Mutating a minibinder against the flagellar protein FliT

Target, FliT from an unclassified Gilvimarinus: MQEFDWRGIIEQTKEFNKRLRDNAEKGEWDRFGELSLQRDQVLHQLDCPALQTLDESESMALSAEIAALQRQNQTIQAISQRYLADIRQEHQQNRTNNRAINAYHRS

Starting binder, 75 residues: MEEEEEESGSFREILRSFLPDLEEDPLKLRILELIQKDPSQFYALLAAVEEEEEEEEEEESDEEFILRLLRKLRQ

A model of the two together, with the target as the first chain:
Amino acid sequence: MQEFDWRGIIEQTKEFNKRLRDNAEKGEWDRFGELSLQRDQVLHQLDCPALQTLDESESMALSAEIAALQRQNQTIQAISQRYLADIRQEHQQNRTNNRAINAYHRS
Amino acid sequence: MEEEEEESGSFREILRSFLPDLEEDPLKLRILELIQKDPSQFYALLAAVEEEEEEEEEEESDEEFILRLLRKLRQ
Repeated sequence: MQEFDWRGIIEQTKEFNKRLRDNAEKGEWDRFGELSLQRDQVLHQLDCPALQTLDESESMALSAEIAALQRQNQTIQAISQRYLADIRQEHQQNRTNNRAINAYHRS
Repeated sequence: MEEEEEESGSFREILRSFLPDLEEDPLKLRILELIQKDPSQFYALLAAVEEEEEEEEEEESDEEFILRLLRKLRQ
């Protein structure tokens, strides 16, 4: 039987998440994208037939680690979502200003 | 004779349902990189989207907004 090192995969993913957060906070989106692809490749190693060898205790532990990764991902995503929301808000303000100017000129 | 059900693989199927939620959306990454590296092209995309949008904007989510930008970028 081949040993399945899911804990190592989780630790590698957490290391990528730390670097992803750092790059997102600095606005380094090109490096963020490169790291995201590498992390996703590591994370996909969890999807393998060896998952069937986990007993109930290991399955519960892995599920808890997935929940922790979800929380880390939500933190990282909040940074990019705020960035995009700020840009959308600026765009909507510009549209409001342009409509007021156009209505004035038509009178 | 009887086809086996995949009952013993249910944990793997549950994991597969969560993996996409943990992965980054490649379309979102392209928009973020565009804003960083070529803001004038990004604002050109916004202008093209704005030209199509003469009516209400209130019902559009941030995700729908991103998807419209990416649709224009693919053209």

The site runs along the target's helices. The binder's first helix lies across a hydrophobic stretch including target L43, L51, L62 and I66, passes polar target R39 and N73, and reaches target W29, D30, Y83 and L84. Its second and third helices and the loop between them meet the region around target I87, R88, H91 and R95.

All structures and outcomes here are computed rather than measured, so experiments might disagree. Each variant is built from the running best and compared with it. Residues belong to the binder unless marked as the target's.

1. Q: What do L32A, Q36R and L67A do to the starting design? A: They are computed to be unfavorable, and the starting design remains the running best. L32 rests against target W29, Y83 and L84, while Q36 hydrogen-bonds to target W29 and D30. L67 has no lasting target contact. The variant cannot be placed reliably, but alanine may leave the hydrophobic patch under position 32 poorly filled.

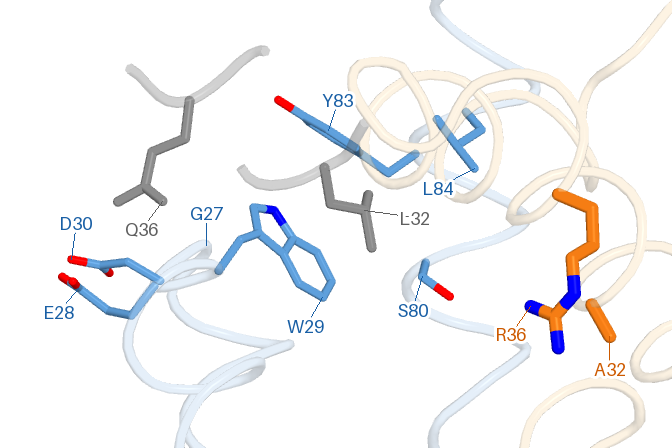
Q36R and L32A overlaid on the earlier pose near target W29, D30, Y83 and L84, with old side chains gray, new ones orange and target residues blue. Dashes in these pictures mark polar contacts in a single prediction; the text goes by what most predictions agree on, which may be fewer bonds.

2. Q: How do Q36Y and F65H fare? A: The pair is a predicted loss and is dropped. No dependable binding arrangement emerges. Tyrosine may be unable to reproduce glutamine's hydrogen bonds to the backbone of target W29 and D30, and histidine may cover target R88 less well than F65 does from the third helix.

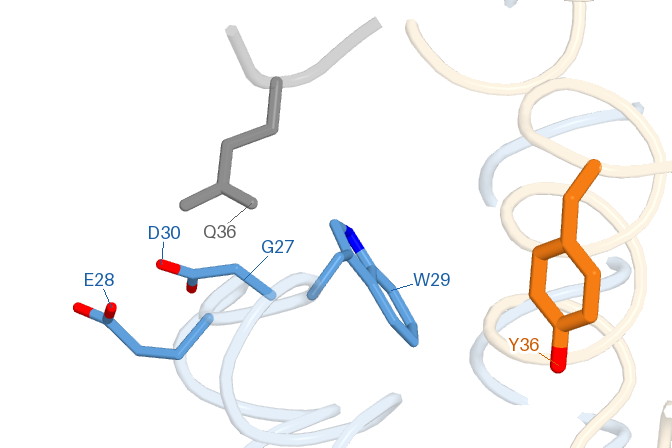
Q36Y overlaid on the earlier pose beside target W29 and D30.

3. Q: What follows from F11W and L29A in the first helix? A: They are expected to enhance affinity, giving a new running best. W11 keeps phenylalanine's contacts with target L51, S59 and L62 and adds target S63 and I66. A29 only grazes target F32 and G33, where leucine packed. The pose shifts: I14 meets target I66 and F18 meets target L43 and L69, while R12 leaves target C48, P49 and L51. The larger ring plausibly fills its site better, though either mutation could drive the shift.

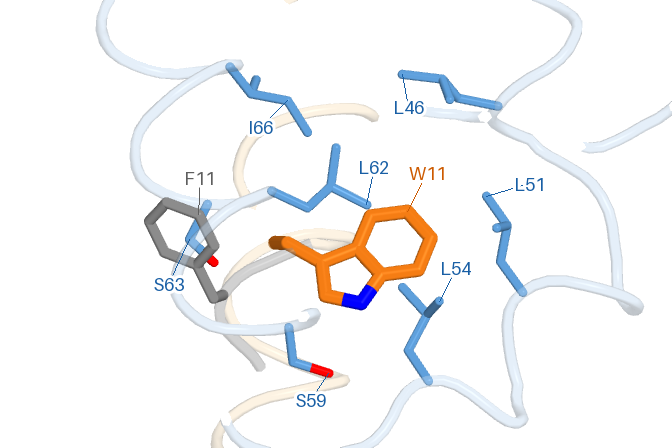
F11W among target L51, S59, L62, S63 and I66, with the old binder overlaid on the new pose.

4. Q: What about I14H, K28F and L32F, also in the first helix? A: This set is predicted to stabilize the complex and is carried forward. H14 stays against target I66 and adds a hydrogen bond to target S63. F28 extends lysine's contact with target L84 to target S80 and Q81. F32 retains leucine's partners, target W29, S80, Y83 and L84, and reaches target I87. Broad rings seem to suit this partly aromatic surface, but no mutation is isolated.

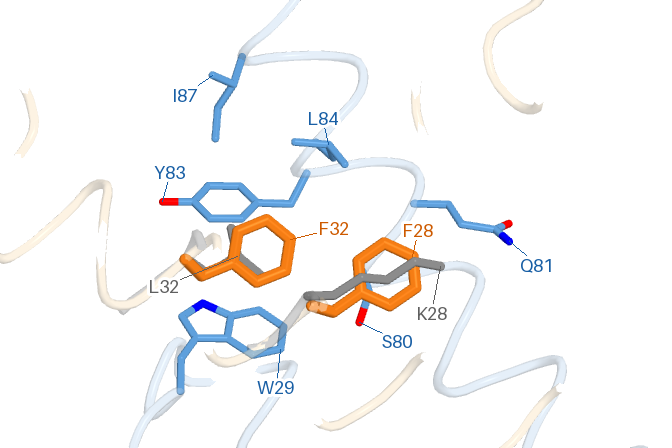
L32F and K28F with target W29, S80, Q81, Y83, L84 and I87.

5. Q: How does the binder respond to F28V, F32R and E53M? A: It is expected to be a much weaker binder, so the running best stands. With no trustworthy pose, only the old contacts offer clues. Valine shrinks the side chain facing target L84, arginine brings charge to the patch at target W29 and Y83, and methionine cannot keep E53's salt bridge to target R88.

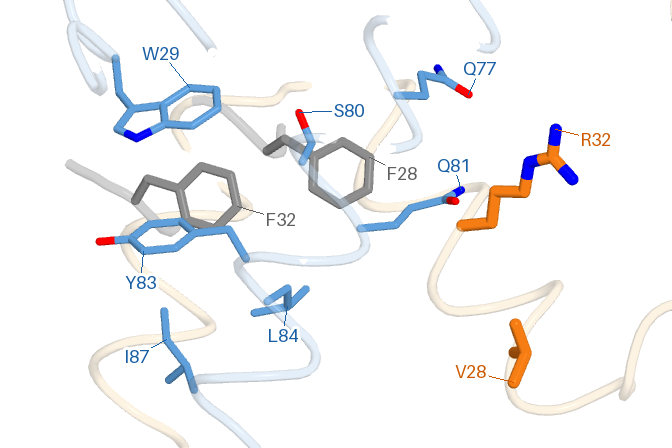
F32R and F28V overlaid on the earlier pose near target W29, S80, Y83 and L84.

6. Q: What is the effect of L15V, D25V and L46I? A: They are expected to reduce affinity and are not kept. D25 forms a salt bridge with target R39 and hydrogen bonds with target N73 and Q77, whereas V25 merely touches target F32 and I76. V15 trades target L43, L46 and D47 for target I66, and I46 nearly loses target H91. Removing the aspartate's polar network is one likely cost.

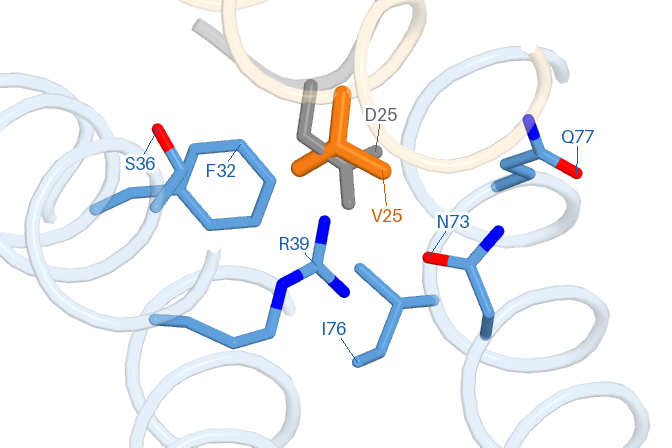
D25V with target F32, R39, N73, I76 and Q77.

7. Q: Where do I35V, D62Q and F65W lead? A: To a large predicted loss, leaving the running best unchanged. The variant's placement is uncertain. Neutral glutamine cannot replace D62's salt bridge to target R88, valine may fall short of I35's partner, target I87, and tryptophan may crowd the spot F65 occupies against target L84 and R88.

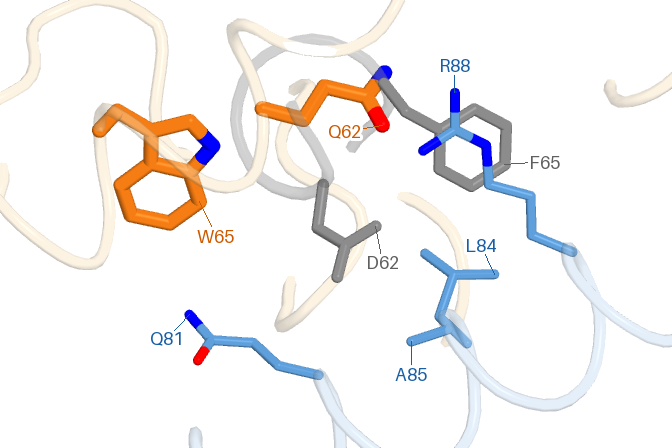
D62Q and F65W overlaid on the earlier pose near target L84, A85 and R88.

8. Q: What happens with F18L and D25S? A: The pair is computed to be strongly unfavorable and is discarded. F18 spans target L43, L69, Q70 and N73, next to where D25 engages target R39, N73 and Q77. No reliable pose results, but leucine would offer less surface, and serine lacks aspartate's charge and reach.

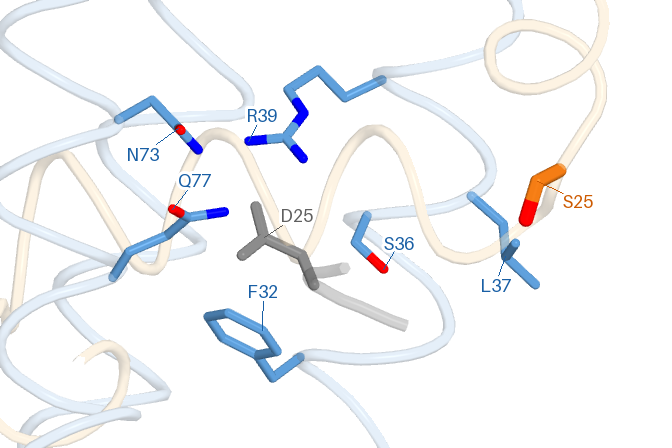
D25S overlaid on the earlier pose near target R39, N73 and Q77.

9. Q: And L22P, D25E and D62E? A: These are predicted to destabilize the complex greatly, and none is retained. The binding geometry is unresolved. Proline may distort the first helix where L22 meets target R39, D40, L43 and N73. The glutamates preserve charge, but their extra length could misalign the salt bridges to target R39 and R88.

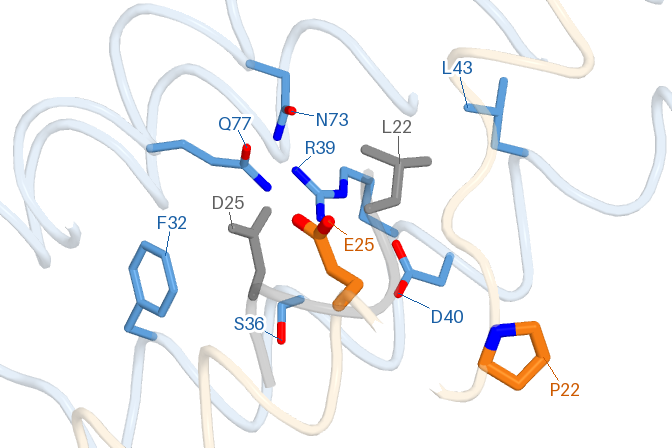
D25E and L22P overlaid on the earlier pose near target R39, D40, L43 and N73.

10. Q: What comes of E33Q, A44S and E60L? A: A large predicted gain makes this the running best. E33 puts a negative charge beside target D30, whereas neutral Q33 hydrogen-bonds to it, and K37 gains a salt bridge to the same aspartate. In the loop, L60 bonds through its backbone to target R88, which E60 only brushed. S44, like alanine, makes no steady contact. Relief of charge repulsion is a plausible cause, though not tested alone.

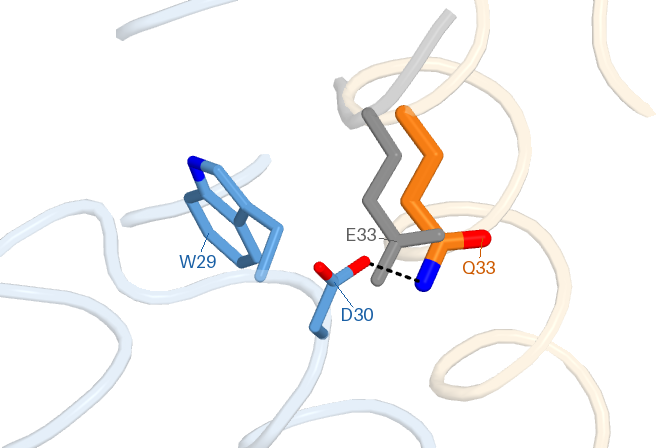
E33Q beside target W29 and D30.

11. Q: How do L19K and K37R compare? A: Predicted affinity is about unchanged, and the running best stays. K19 exchanges leucine's packing against target L43 and H44 for a salt bridge to target D47, perhaps an even trade. R37 pairs with target D30 just as lysine does.

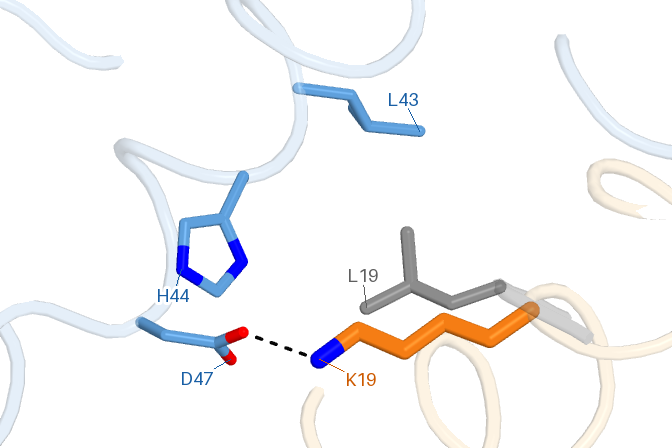
L19K with target L43, H44 and D47.

12. Q: What do W11S, F28H and F42M bring? A: They are expected to reduce affinity sharply and are set aside. No convincing pose is found. Serine is probably too small for W11's site among target L51, L54, L62 and I66. The other mutations alter the rings resting on target L84 and I87, so the cost may be shared.

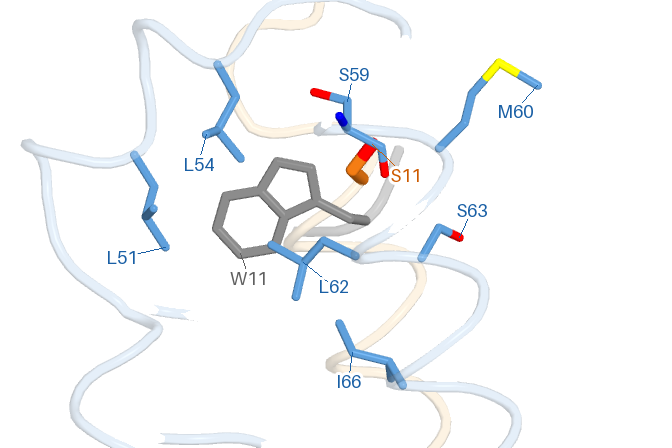
W11S overlaid on the earlier pose among target L51, L54, L62 and I66.

13. Q: How does a variant with Q33A, L60Q and F65Q do? A: It is computed to be highly unfavorable and is not adopted. A33 loses the hydrogen bond to target D30, and positions 60 and 65 both let go of target R88. Farther away, D25 loses its hydrogen bonds to target N73 and Q77, suggesting that the disturbance spreads along the interface.

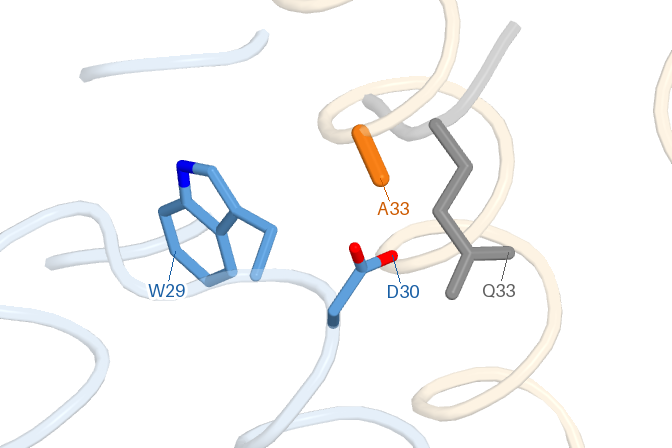
Q33A beside target W29 and D30.

14. Q: What results from F32A and E50L? A: A far weaker binder is expected, and the running best holds. The new contacts cannot be assigned. Alanine removes the ring covering target W29, S80, Y83 and L84, while leucine in the second helix cannot supply E50's hydrogen bond to target H91 or its salt bridge to target R95. Either could matter.

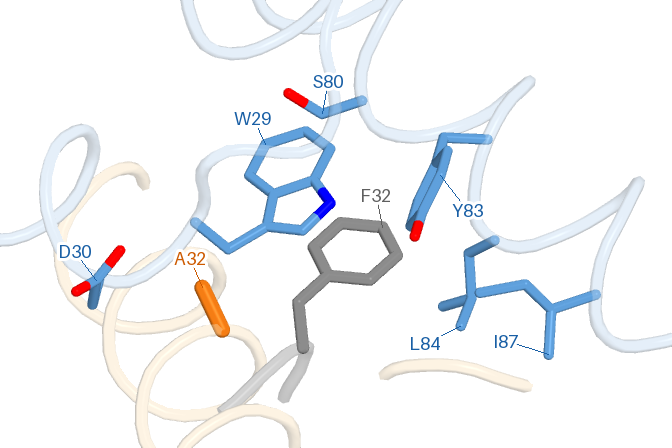
F32A with target W29, S80, Y83 and L84.

15. Q: What changes with F28Y, K37Y and L60M? A: The set is computed to be roughly neutral and is not carried forward. Y28 keeps the ring's contacts, touches target Q77 and hydrogen-bonds to target Q81. Y37 replaces the salt bridge to target D30 with a hydrogen bond and packing. M60 preserves the backbone bond to target R88. Each position keeps its partners, which may explain the tolerance.

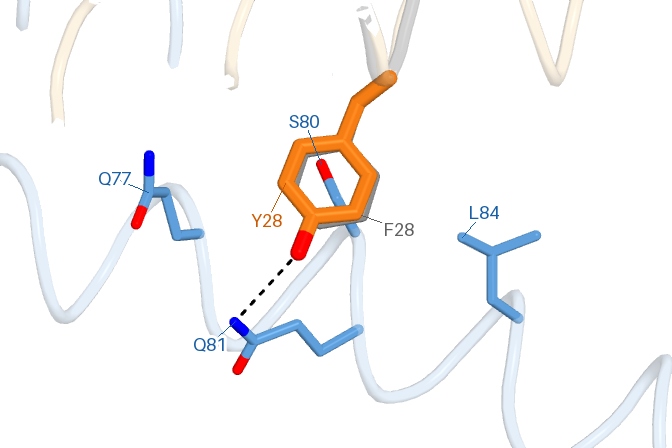
F28Y with target Q77, S80, Q81 and L84.

16. Q: What about Q33M, L60E and F65Q? A: The predicted loss is large, and the variant is dropped. Its pose is too uncertain to read. Methionine cannot make Q33's hydrogen bond to target D30, and glutamine removes the ring lying against target R88. Glutamate at 60 might seem a match for that arginine, yet it scarcely touched it just before variant 10.

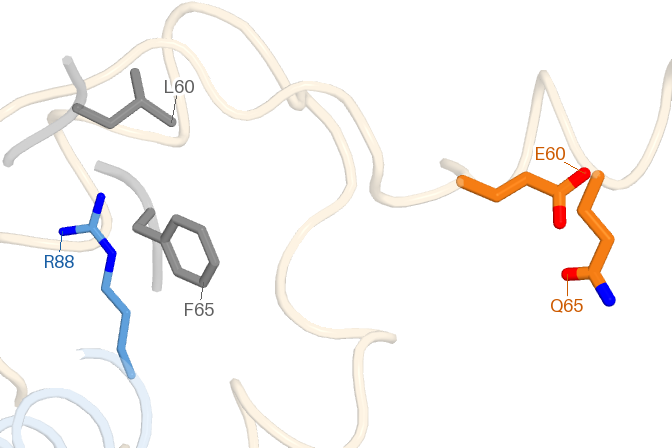
F65Q and L60E overlaid on the earlier pose beside target R88.

17. Q: How do K37Y and D62E work together? A: They are predicted to destabilize the complex, so neither is kept. Y37 hydrogen-bonds to target D30 in place of lysine's salt bridge. E62 still pairs with target R88 but lacks D62's hydrogen bond to target Q89. L60's backbone bond to target R88 and F28's contact with target L84 also disappear. Since K37Y is tolerated in variant 15, the longer acid is the likelier cause, though this is an inference.

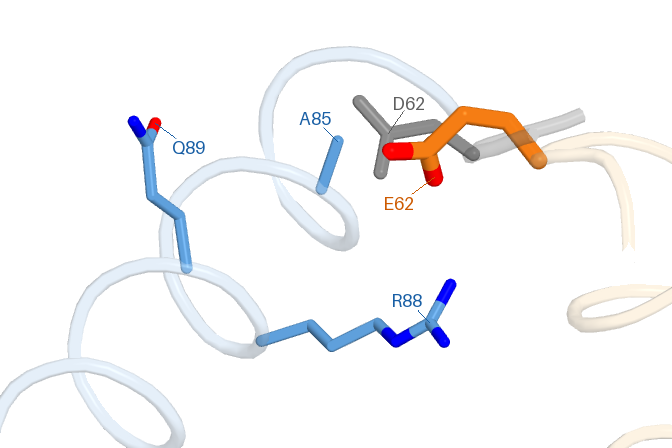
D62E with target A85, R88 and Q89.

18. Q: What is the outcome of W11V, A29F and F65E? A: They are expected to reduce affinity substantially and are rejected. V11 keeps target S59, L62 and S63 but no longer reaches target L51, L54 or I66, and E65 loses target R88 despite its opposite charge. F29 packs against target W29, D30 and G33, where alanine made little contact, but this apparently does not compensate. K37's salt bridge to target D30 is lost too.

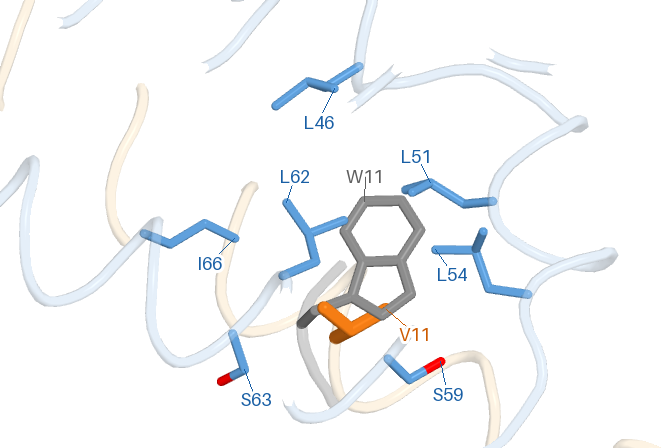
W11V among target L51, L54, S59, L62, S63 and I66.

The overall best is variant 10, which carries F11W, I14H, K28F, L29A, L32F, E33Q, A44S and E60L. Its interface is modelled with confidence, and it is expected to be a much stronger binder than the starting design.

Final sequence: MEEEEEESGSWREHLRSFLPDLEEDPLFARIFQLIQKDPSQFYSLLAAVEEEEEEEEEELSDEEFILRLLRKLRQ

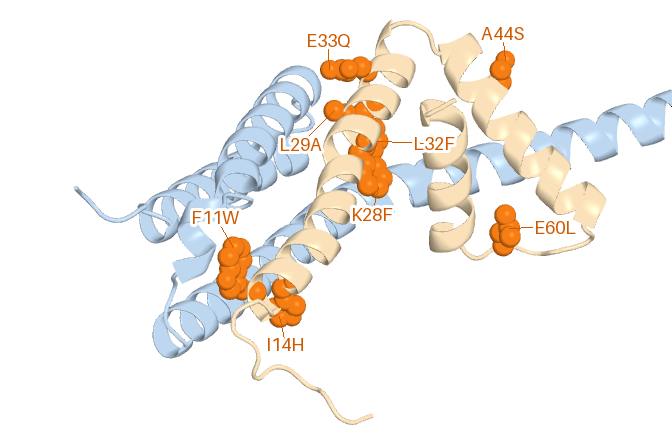
The whole final complex, with the target pale blue, the binder pale orange and side chains that differ from the start as orange spheres.

Because mutations always come in groups, preferences at single positions are inferred. Along the first helix, the predictions favor large aromatic side chains: tryptophan at 11 against target L51, L62 and I66, phenylalanine at 18 against target L43 and L69, phenylalanine or tyrosine at 28 by target L84, and phenylalanine at 32 against target W29 and Y83. They also favor aspartate at 25 for target R39, N73 and Q77, and, facing target D30, neutral glutamine at 33 with lysine or arginine at 37.

At the target's basic patch, the predictions favor E50 against target R95, with D62, F65 and the backbone of leucine or methionine at 60 around target R88. They argue against shrinking the aromatic anchors, placing charge at 32 or an acid at 33, putting proline in the first helix, and replacing Q36 or F65. Even swapping glutamate for aspartate at 25 or 62 appears only in variants predicted to bind more weakly.